Researcher: The surface this minibinder covers is a largely hydrophobic patch, formed by a helix, a strand and nearby loops, with acidic residues at one edge. It belongs to a bacterial DUF3797 domain-containing protein.

The target sequence is MNAMDFLRISPLINDCPNCSNQFVGNGEGTLEVDENIVKRTCKCGFNFEYDVNNGVSKKKIKQVIDEALNNL

The 89-residue starting binder is SLSAQEIKEGLMKILDKIAKAVEGRESKKAIKDIVQELIDFVKKNVPNGAMRTILVSFGKLIASVVEKGDYEDALMRIEDHKIIAQKIQ

The predicted pose of the binder on its target:
Amino acid sequence: MNAMDFLRISPLINDCPNCSNQFVGNGEGTLEVDENIVKRTCKCGFNFEYDVNNGVSKKKIKQVIDEALNNL
Amino acid sequence: SLSAQEIKEGLMKILDKIAKAVEGRESKKAIKDIVQELIDFVKKNVPNGAMRTILVSFGKLIASVVEKGDYEDALMRIEDHKIIAQKIQ
């Protein structure tokens, strides 16, 4: 994952979109970044995964967030 | 504990050490040992939360690219780590 792609995604998910929890680790949730994937989970049940190979735009990222919110 | 500026400066020093080792074509083991120094510095000095997890993950990406022997991509991943580290507050 390059920094520019990550910095386009992170402002939308650093605070949990469902419950506003800003924390990860210690059972609060997870944040994982590898070459193409960013994953964000929260103890509230929110579960987000974005593949940057789909393109990195605010619209696409928000669609994936909305899908994750609907799966709660 | 270190201030945000001291953490940034410490990270930049280690990242420059990694970049010099990559540019000098040092062994994969030698370069990965310095990357582990970076990861250990992050775990010790960056407060628990998203920023620590992110900086550890980007450190692991550098090590993965070095293991593959793609030293030009390693230099790009080092720059990515620097850009992320500038966001420490």

How do they meet?

Modeller: Nothing here is measured; all structures and effects on binding are computed. The binder's third helix lays T53, I54, S57, F58 and L61 across target F6 and the stretch from target L31 to E35. Its fourth helix sets D80, I83, I84 and K87 against target N2, A3 and L7. I always label target residues as such; the others are the binder's.

Researcher: In the first trial, D73, which sits close to the like-charged target E35, becomes lysine. Does D73→K leave predicted affinity intact?

Modeller: No, predicted affinity actually increases greatly, and this becomes the parent sequence, the base for further substitutions. K73 rests against target E35, whose salt bridge passes from K68 to R77. Replacing repulsion with a complementary charge probably explains the gain.

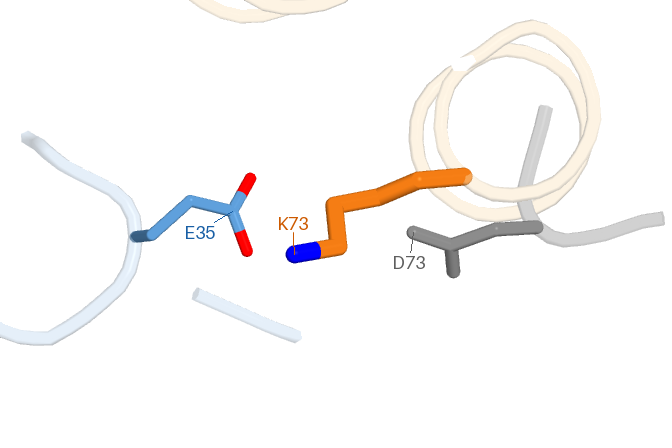
D73→K beside target E35, with the old side chain gray, the new one orange and the target blue. Only one of the repeated predictions is pictured each time, with dashes for its possible hydrogen bonds; the text follows the consensus of the predictions, so the two can differ.

Researcher: R77 now pairs with target E35 and touches target M1. How would you describe the impact of R77→N on binding?

Modeller: Strongly negative, by prediction, so R77 stays. N77 makes no lasting contact, and S57 loses target V33. Asparagine is neutral and probably too short to span the gap.

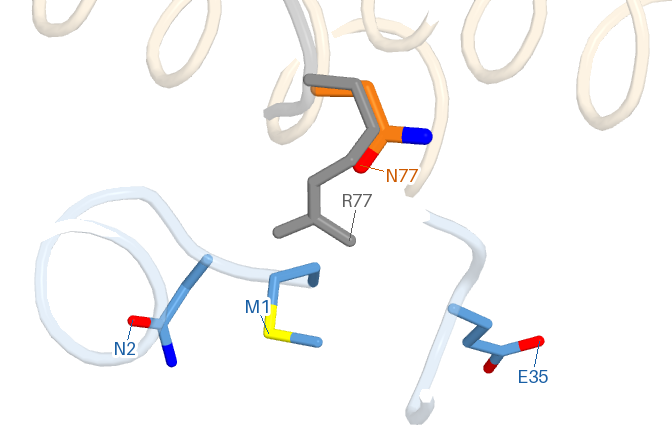
R77→N with target M1, N2 and E35.

Researcher: L61 lies against target D34 and E35. Is the L61→I variant expected to keep, gain or lose binding?

Modeller: It is expected to gain binding, and I61 enters the parent sequence. It touches target V33 and D34, while the packing of T53 against target V24 and K73 against target E35 disappears. Branching nearer the backbone may fit the target's valine better.

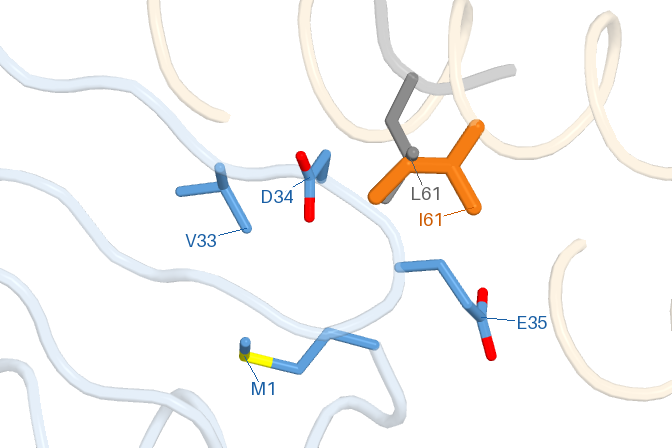
L61→I with target M1, V33, D34 and E35.

Researcher: I54 nestles against target F6 and L31. Which direction does affinity move with I54→K?

Modeller: Steeply downward in the prediction, so I54 remains. Lysine keeps both contacts and adds hydrogen bonds to target S10 and N14, but these probably cannot repay the cost of putting a charge in a hydrophobic patch.

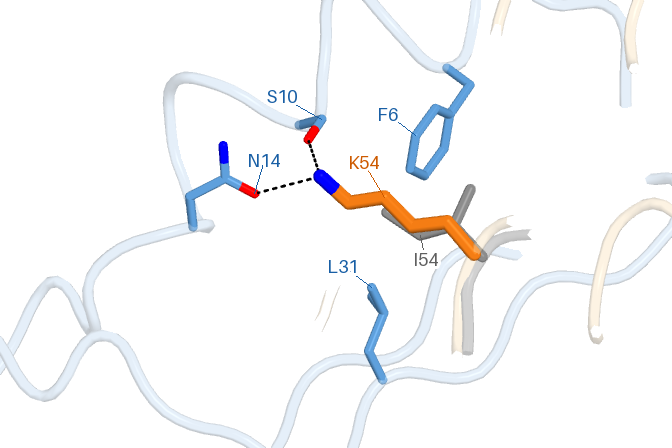
I54→K with target F6, S10, N14 and L31.

Researcher: R77 lies along target M1 and N2 and forms a salt bridge with target E35. Does R77→H enhance binding?

Modeller: No, it sharply reduces predicted binding and is dropped. Histidine hydrogen-bonds to target E35, but the salt bridges from both positions 77 and 73 are gone. A shorter, mostly neutral side chain seems a poor substitute for arginine.

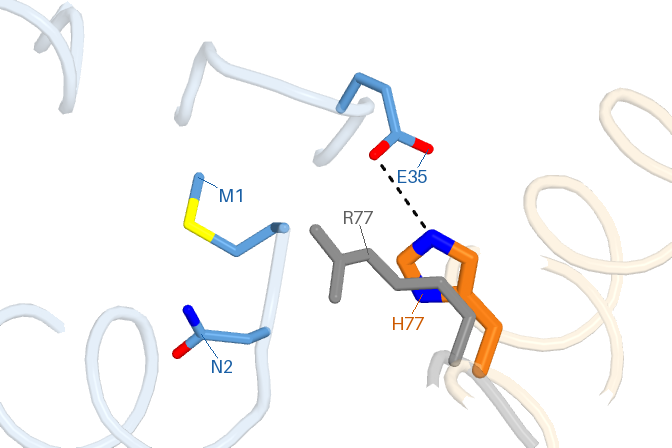
R77→H with target M1, N2 and E35.

Researcher: F58 contacts target F6 and V33. Does F58→I leave affinity intact?

Modeller: No, computed affinity drops a long way, and F58 stays. The binder cannot be placed reliably on the target, so there are no contacts to explain the loss.

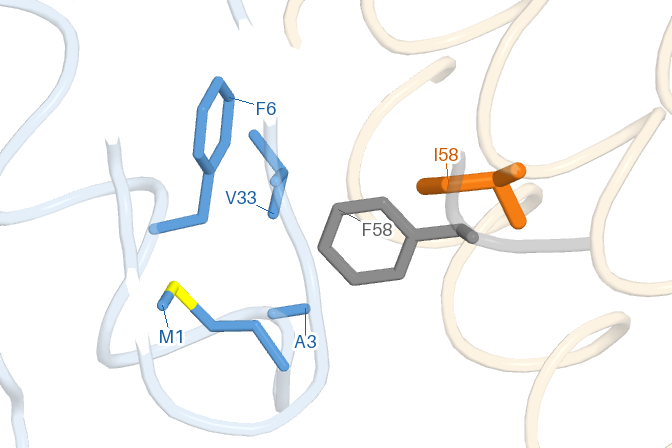
F58→I with target M1, A3, F6 and V33.

Researcher: G49 has no persistent contact with the target. How would you describe the impact of G49→S?

Modeller: Positive for predicted binding, so S49 is carried forward. Serine forms a hydrogen bond with the backbone of target V24, which plausibly secures this end of the third helix to the target loop.

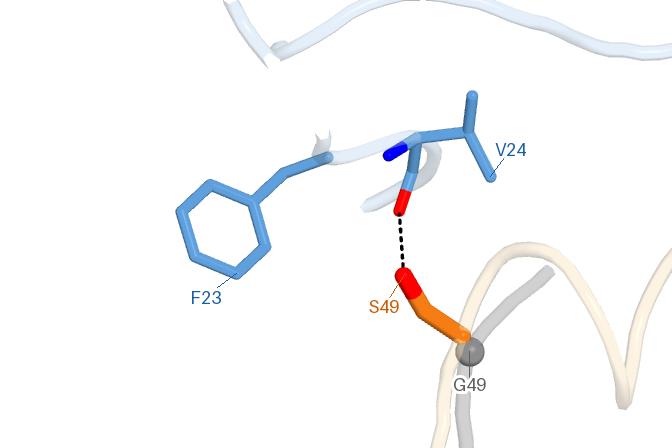
G49→S with target F23 and V24.

Researcher: Back to F58, against target F6 and V33. Should F58→Q keep, gain or lose binding?

Modeller: It is predicted to lose a great deal and is set aside. Glutamine hydrogen-bonds to the backbone of target M1, but the ring's contacts vanish, I61 loses target V33 and I84 loses target L7. A polar amide apparently cannot replace hydrophobic packing here.

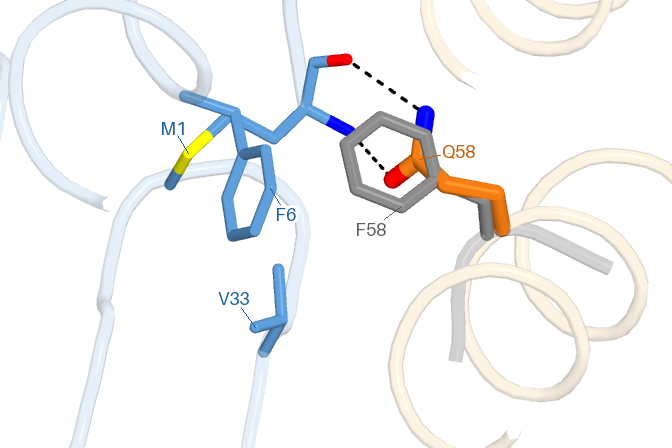
F58→Q with target M1, F6 and V33.

Researcher: Which way does affinity move when F58→R replaces that same ring at target F6 and V33?

Modeller: Far downward, as modelled, leaving the parent sequence unchanged. No dependable arrangement of the complex emerges, so it is only an inference that charge is unwelcome among these nonpolar neighbours.

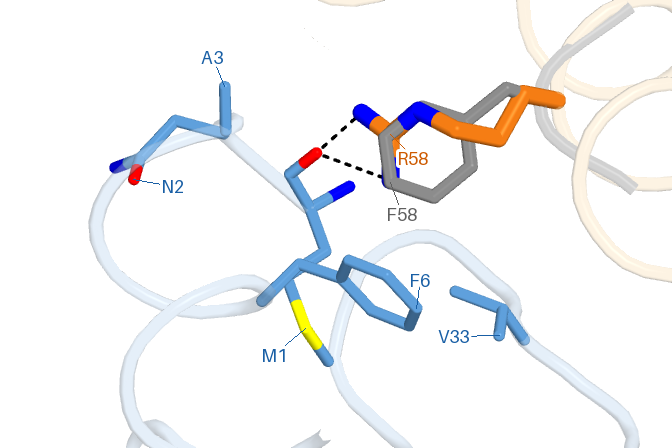
F58→R with target M1, N2, A3, F6 and V33.

Researcher: I61 touches target V33 and D34. Does I61→A enhance binding?

Modeller: No, it reduces predicted binding, and I61 is retained. Alanine has no stable hold on the target, and S57 also loses target V33. The position seems to need more bulk than a methyl group.

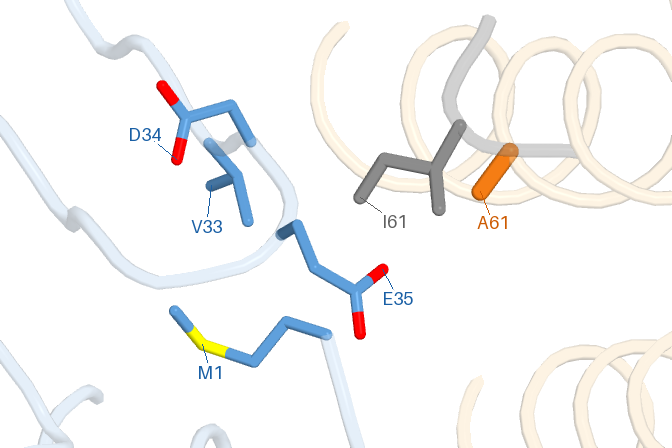
I61→A with target M1, V33, D34 and E35.

Researcher: A50 only grazes target Q22, V24 and L31. Does A50→L leave affinity intact?

Modeller: No, modelled affinity actually rises, and L50 joins the parent sequence. Leucine settles against target N14 and V24, and T53 regains target V24. The larger side chain probably fills space that alanine leaves open.

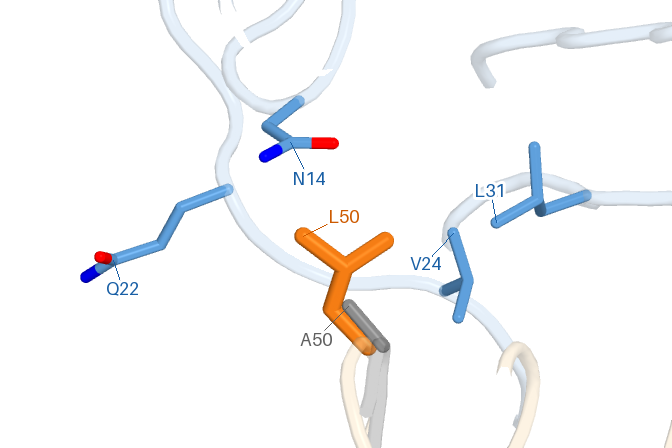
A50→L with target N14, Q22, V24 and L31.

Researcher: D80 sits against target N2 and A3, hydrogen-bonding to the latter's backbone. How would you describe the impact of D80→E?

Modeller: Very negative for predicted binding, so D80 stays. Glutamate touches both residues but loses the hydrogen bond. R77 also trades its packing against target M1 and N2 for a hydrogen bond to the backbone of target M1. The charge is unchanged, so the extra methylene probably misplaces the carboxylate.

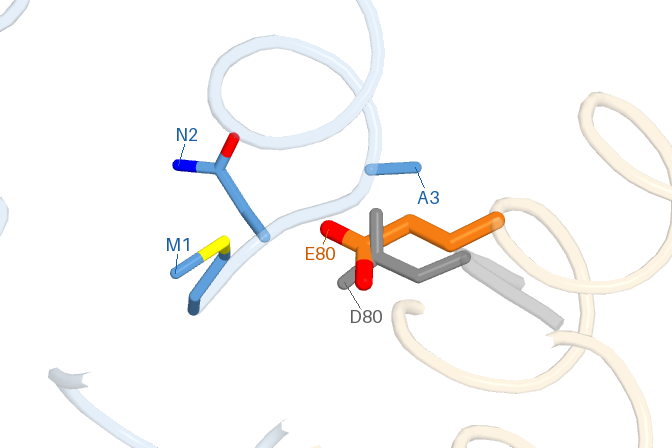
D80→E with target M1, N2 and A3.

Researcher: In the parent sequence, R77 reaches target M1, N2 and E35. Is R77→M expected to keep, gain or lose binding?

Modeller: It is expected to lose heavily and is not kept. Methionine merely brushes target M1. K68 picks up a salt bridge with target E35, yet length without charge at position 77 appears insufficient.

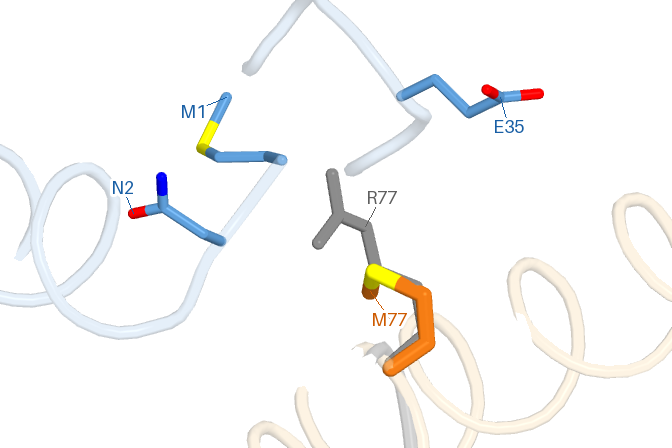
R77→M with target M1, N2 and E35.

Researcher: The next trial repeats R77→N on the current parent sequence, where arginine has those same three partners. Which direction does affinity move?

Modeller: Downward in the prediction, though less steeply than before, and R77 remains. Asparagine hardly reaches target M1. F58 gains contact with that residue, apparently too little to offset the missing salt bridge and packing.

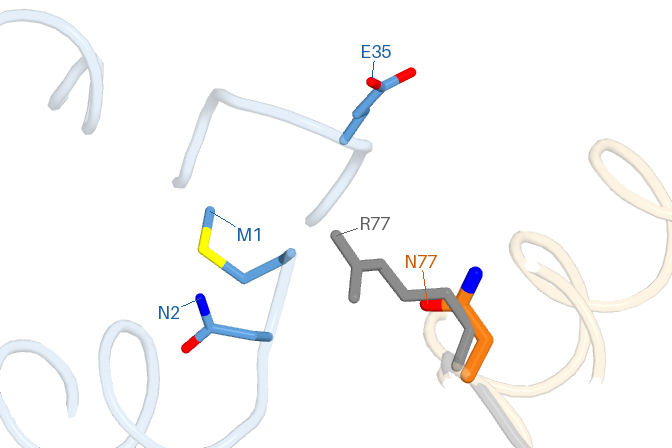
R77→N with target M1, N2 and E35.

Researcher: T53 rests on target V24 and L31. Does T53→A enhance binding?

Modeller: Yes, it enhances predicted binding, and A53 is carried forward. Alanine only skims those residues, but S49 now presses against target V24 and S57 hydrogen-bonds to the backbone of target V33. A smaller side chain may let the helix sit closer.

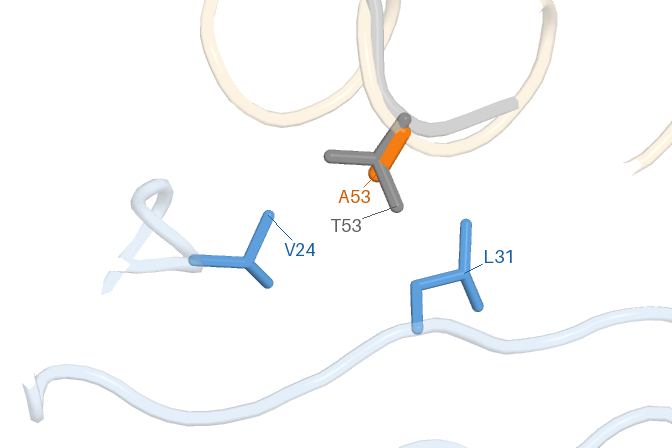
T53→A with target V24 and L31.

Researcher: S49 now touches target V24 and hydrogen-bonds to its backbone. What is the impact of S49→T on predicted binding?

Modeller: Negligible, most likely, so the parent sequence keeps serine. Threonine preserves both interactions, suggesting that the shared hydroxyl matters and the added methyl does little.

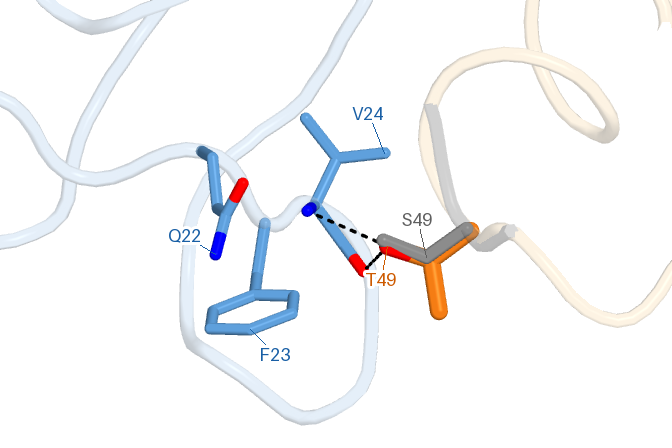
S49→T with target Q22, F23 and V24.

Researcher: F58 still meets target F6 and V33. Is F58→L expected to keep, gain or lose binding?

Modeller: It is expected to keep it, though without a gain F58 stays. Leucine lightly touches target M1 and V33, while I54 shifts from target L31 to target V33. K73 loses its salt bridge and R77 loses target N2, so the contacts do not readily explain the tolerance. Leucine may fit where isoleucine does not because it branches farther from the backbone.

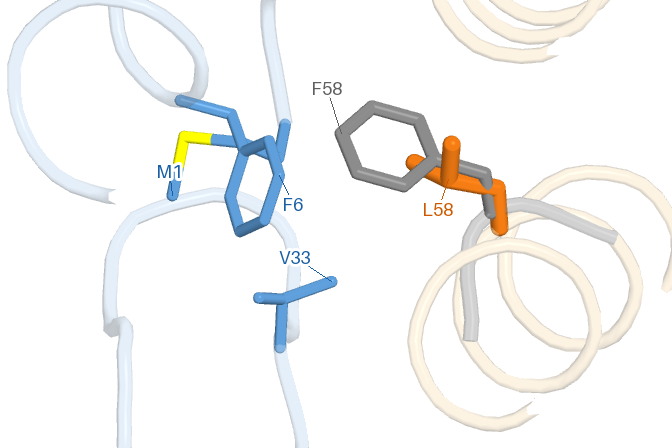
F58→L with target M1, F6 and V33.

Researcher: I84 lies against target A3, F6 and L7. Which direction does affinity move with I84→Y?

Modeller: Sharply downward, as computed, so I84 remains. Tyrosine touches the same residues, which leaves the loss unexplained. Its ring may be too bulky, or its hydroxyl poorly accommodated.

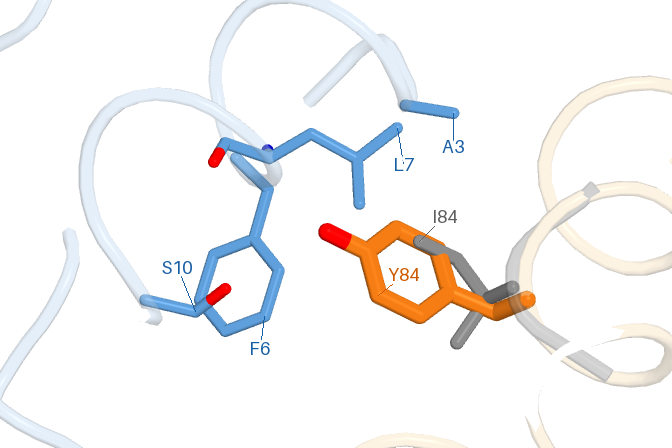
I84→Y with target A3, F6, L7 and S10.

Researcher: R77 still contacts target M1 and N2 and pairs with target E35. Does R77→I enhance binding?

Modeller: No, it lowers predicted binding and is not adopted. Isoleucine scarcely meets target M1. K68 pairs with target E35, F58 gains target M1, I54 moves from target L31 to target V33, and I84 loses target L7. As with the other replacements, losing arginine's combined reach and charge is the likely cause.

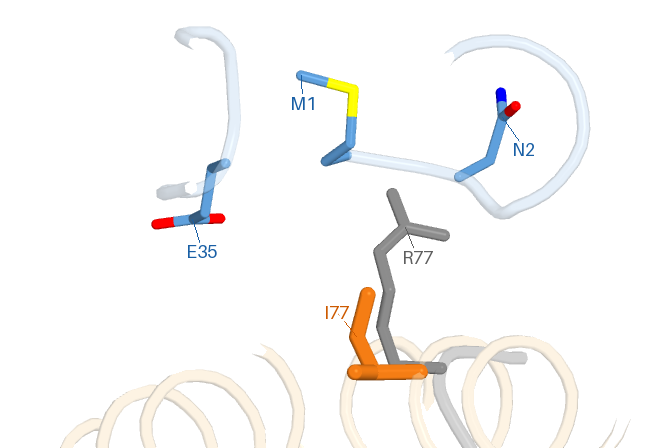
R77→I with target M1, N2 and E35.

Researcher: Which design ranks best overall?

Modeller: The one combining D73→K, L61→I, G49→S, A50→L and T53→A. It is predicted to bind far better than the start, with a confidently modelled interface.

Its sequence is SLSAQEIKEGLMKILDKIAKAVEGRESKKAIKDIVQELIDFVKKNVPNSLMRAILVSFGKIIASVVEKGDYEKALMRIEDHKIIAQKIQ

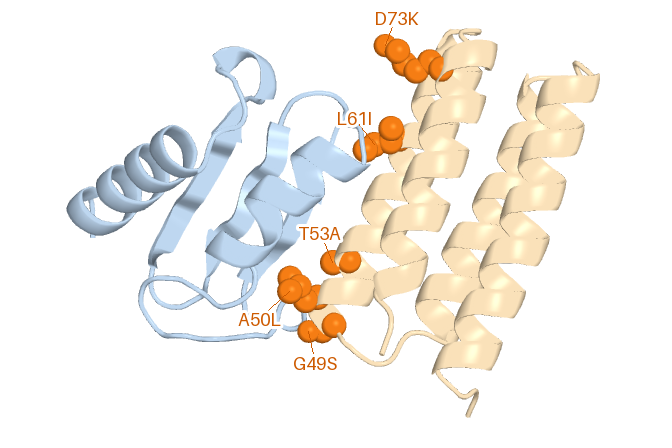
The whole final complex, with the target pale blue, the binder pale orange and side chains that differ from the start as orange spheres.

Researcher: What does this target want from a binder?

Modeller: The predictions favor a hydrophobic centre over target F6, L7, L31 and V33, supplied by I54, I61, I84 and phenylalanine or leucine at 58. They disfavor lysine at 54, alanine at 61, tyrosine at 84, and isoleucine, glutamine or arginine at 58.

Near target V24, they favor a small hydroxyl side chain at 49, the bulk of leucine at 50 and a small residue at 53, which accompanies a hydrogen bond from S57 to the target strand.

Around target E35, they favor positive charge: lysine rather than aspartate at 73, and arginine at 77, where every replacement tried lowers predicted binding. At 80 they favor aspartate, which hydrogen-bonds to the backbone of target A3, and count against even the closely related glutamate.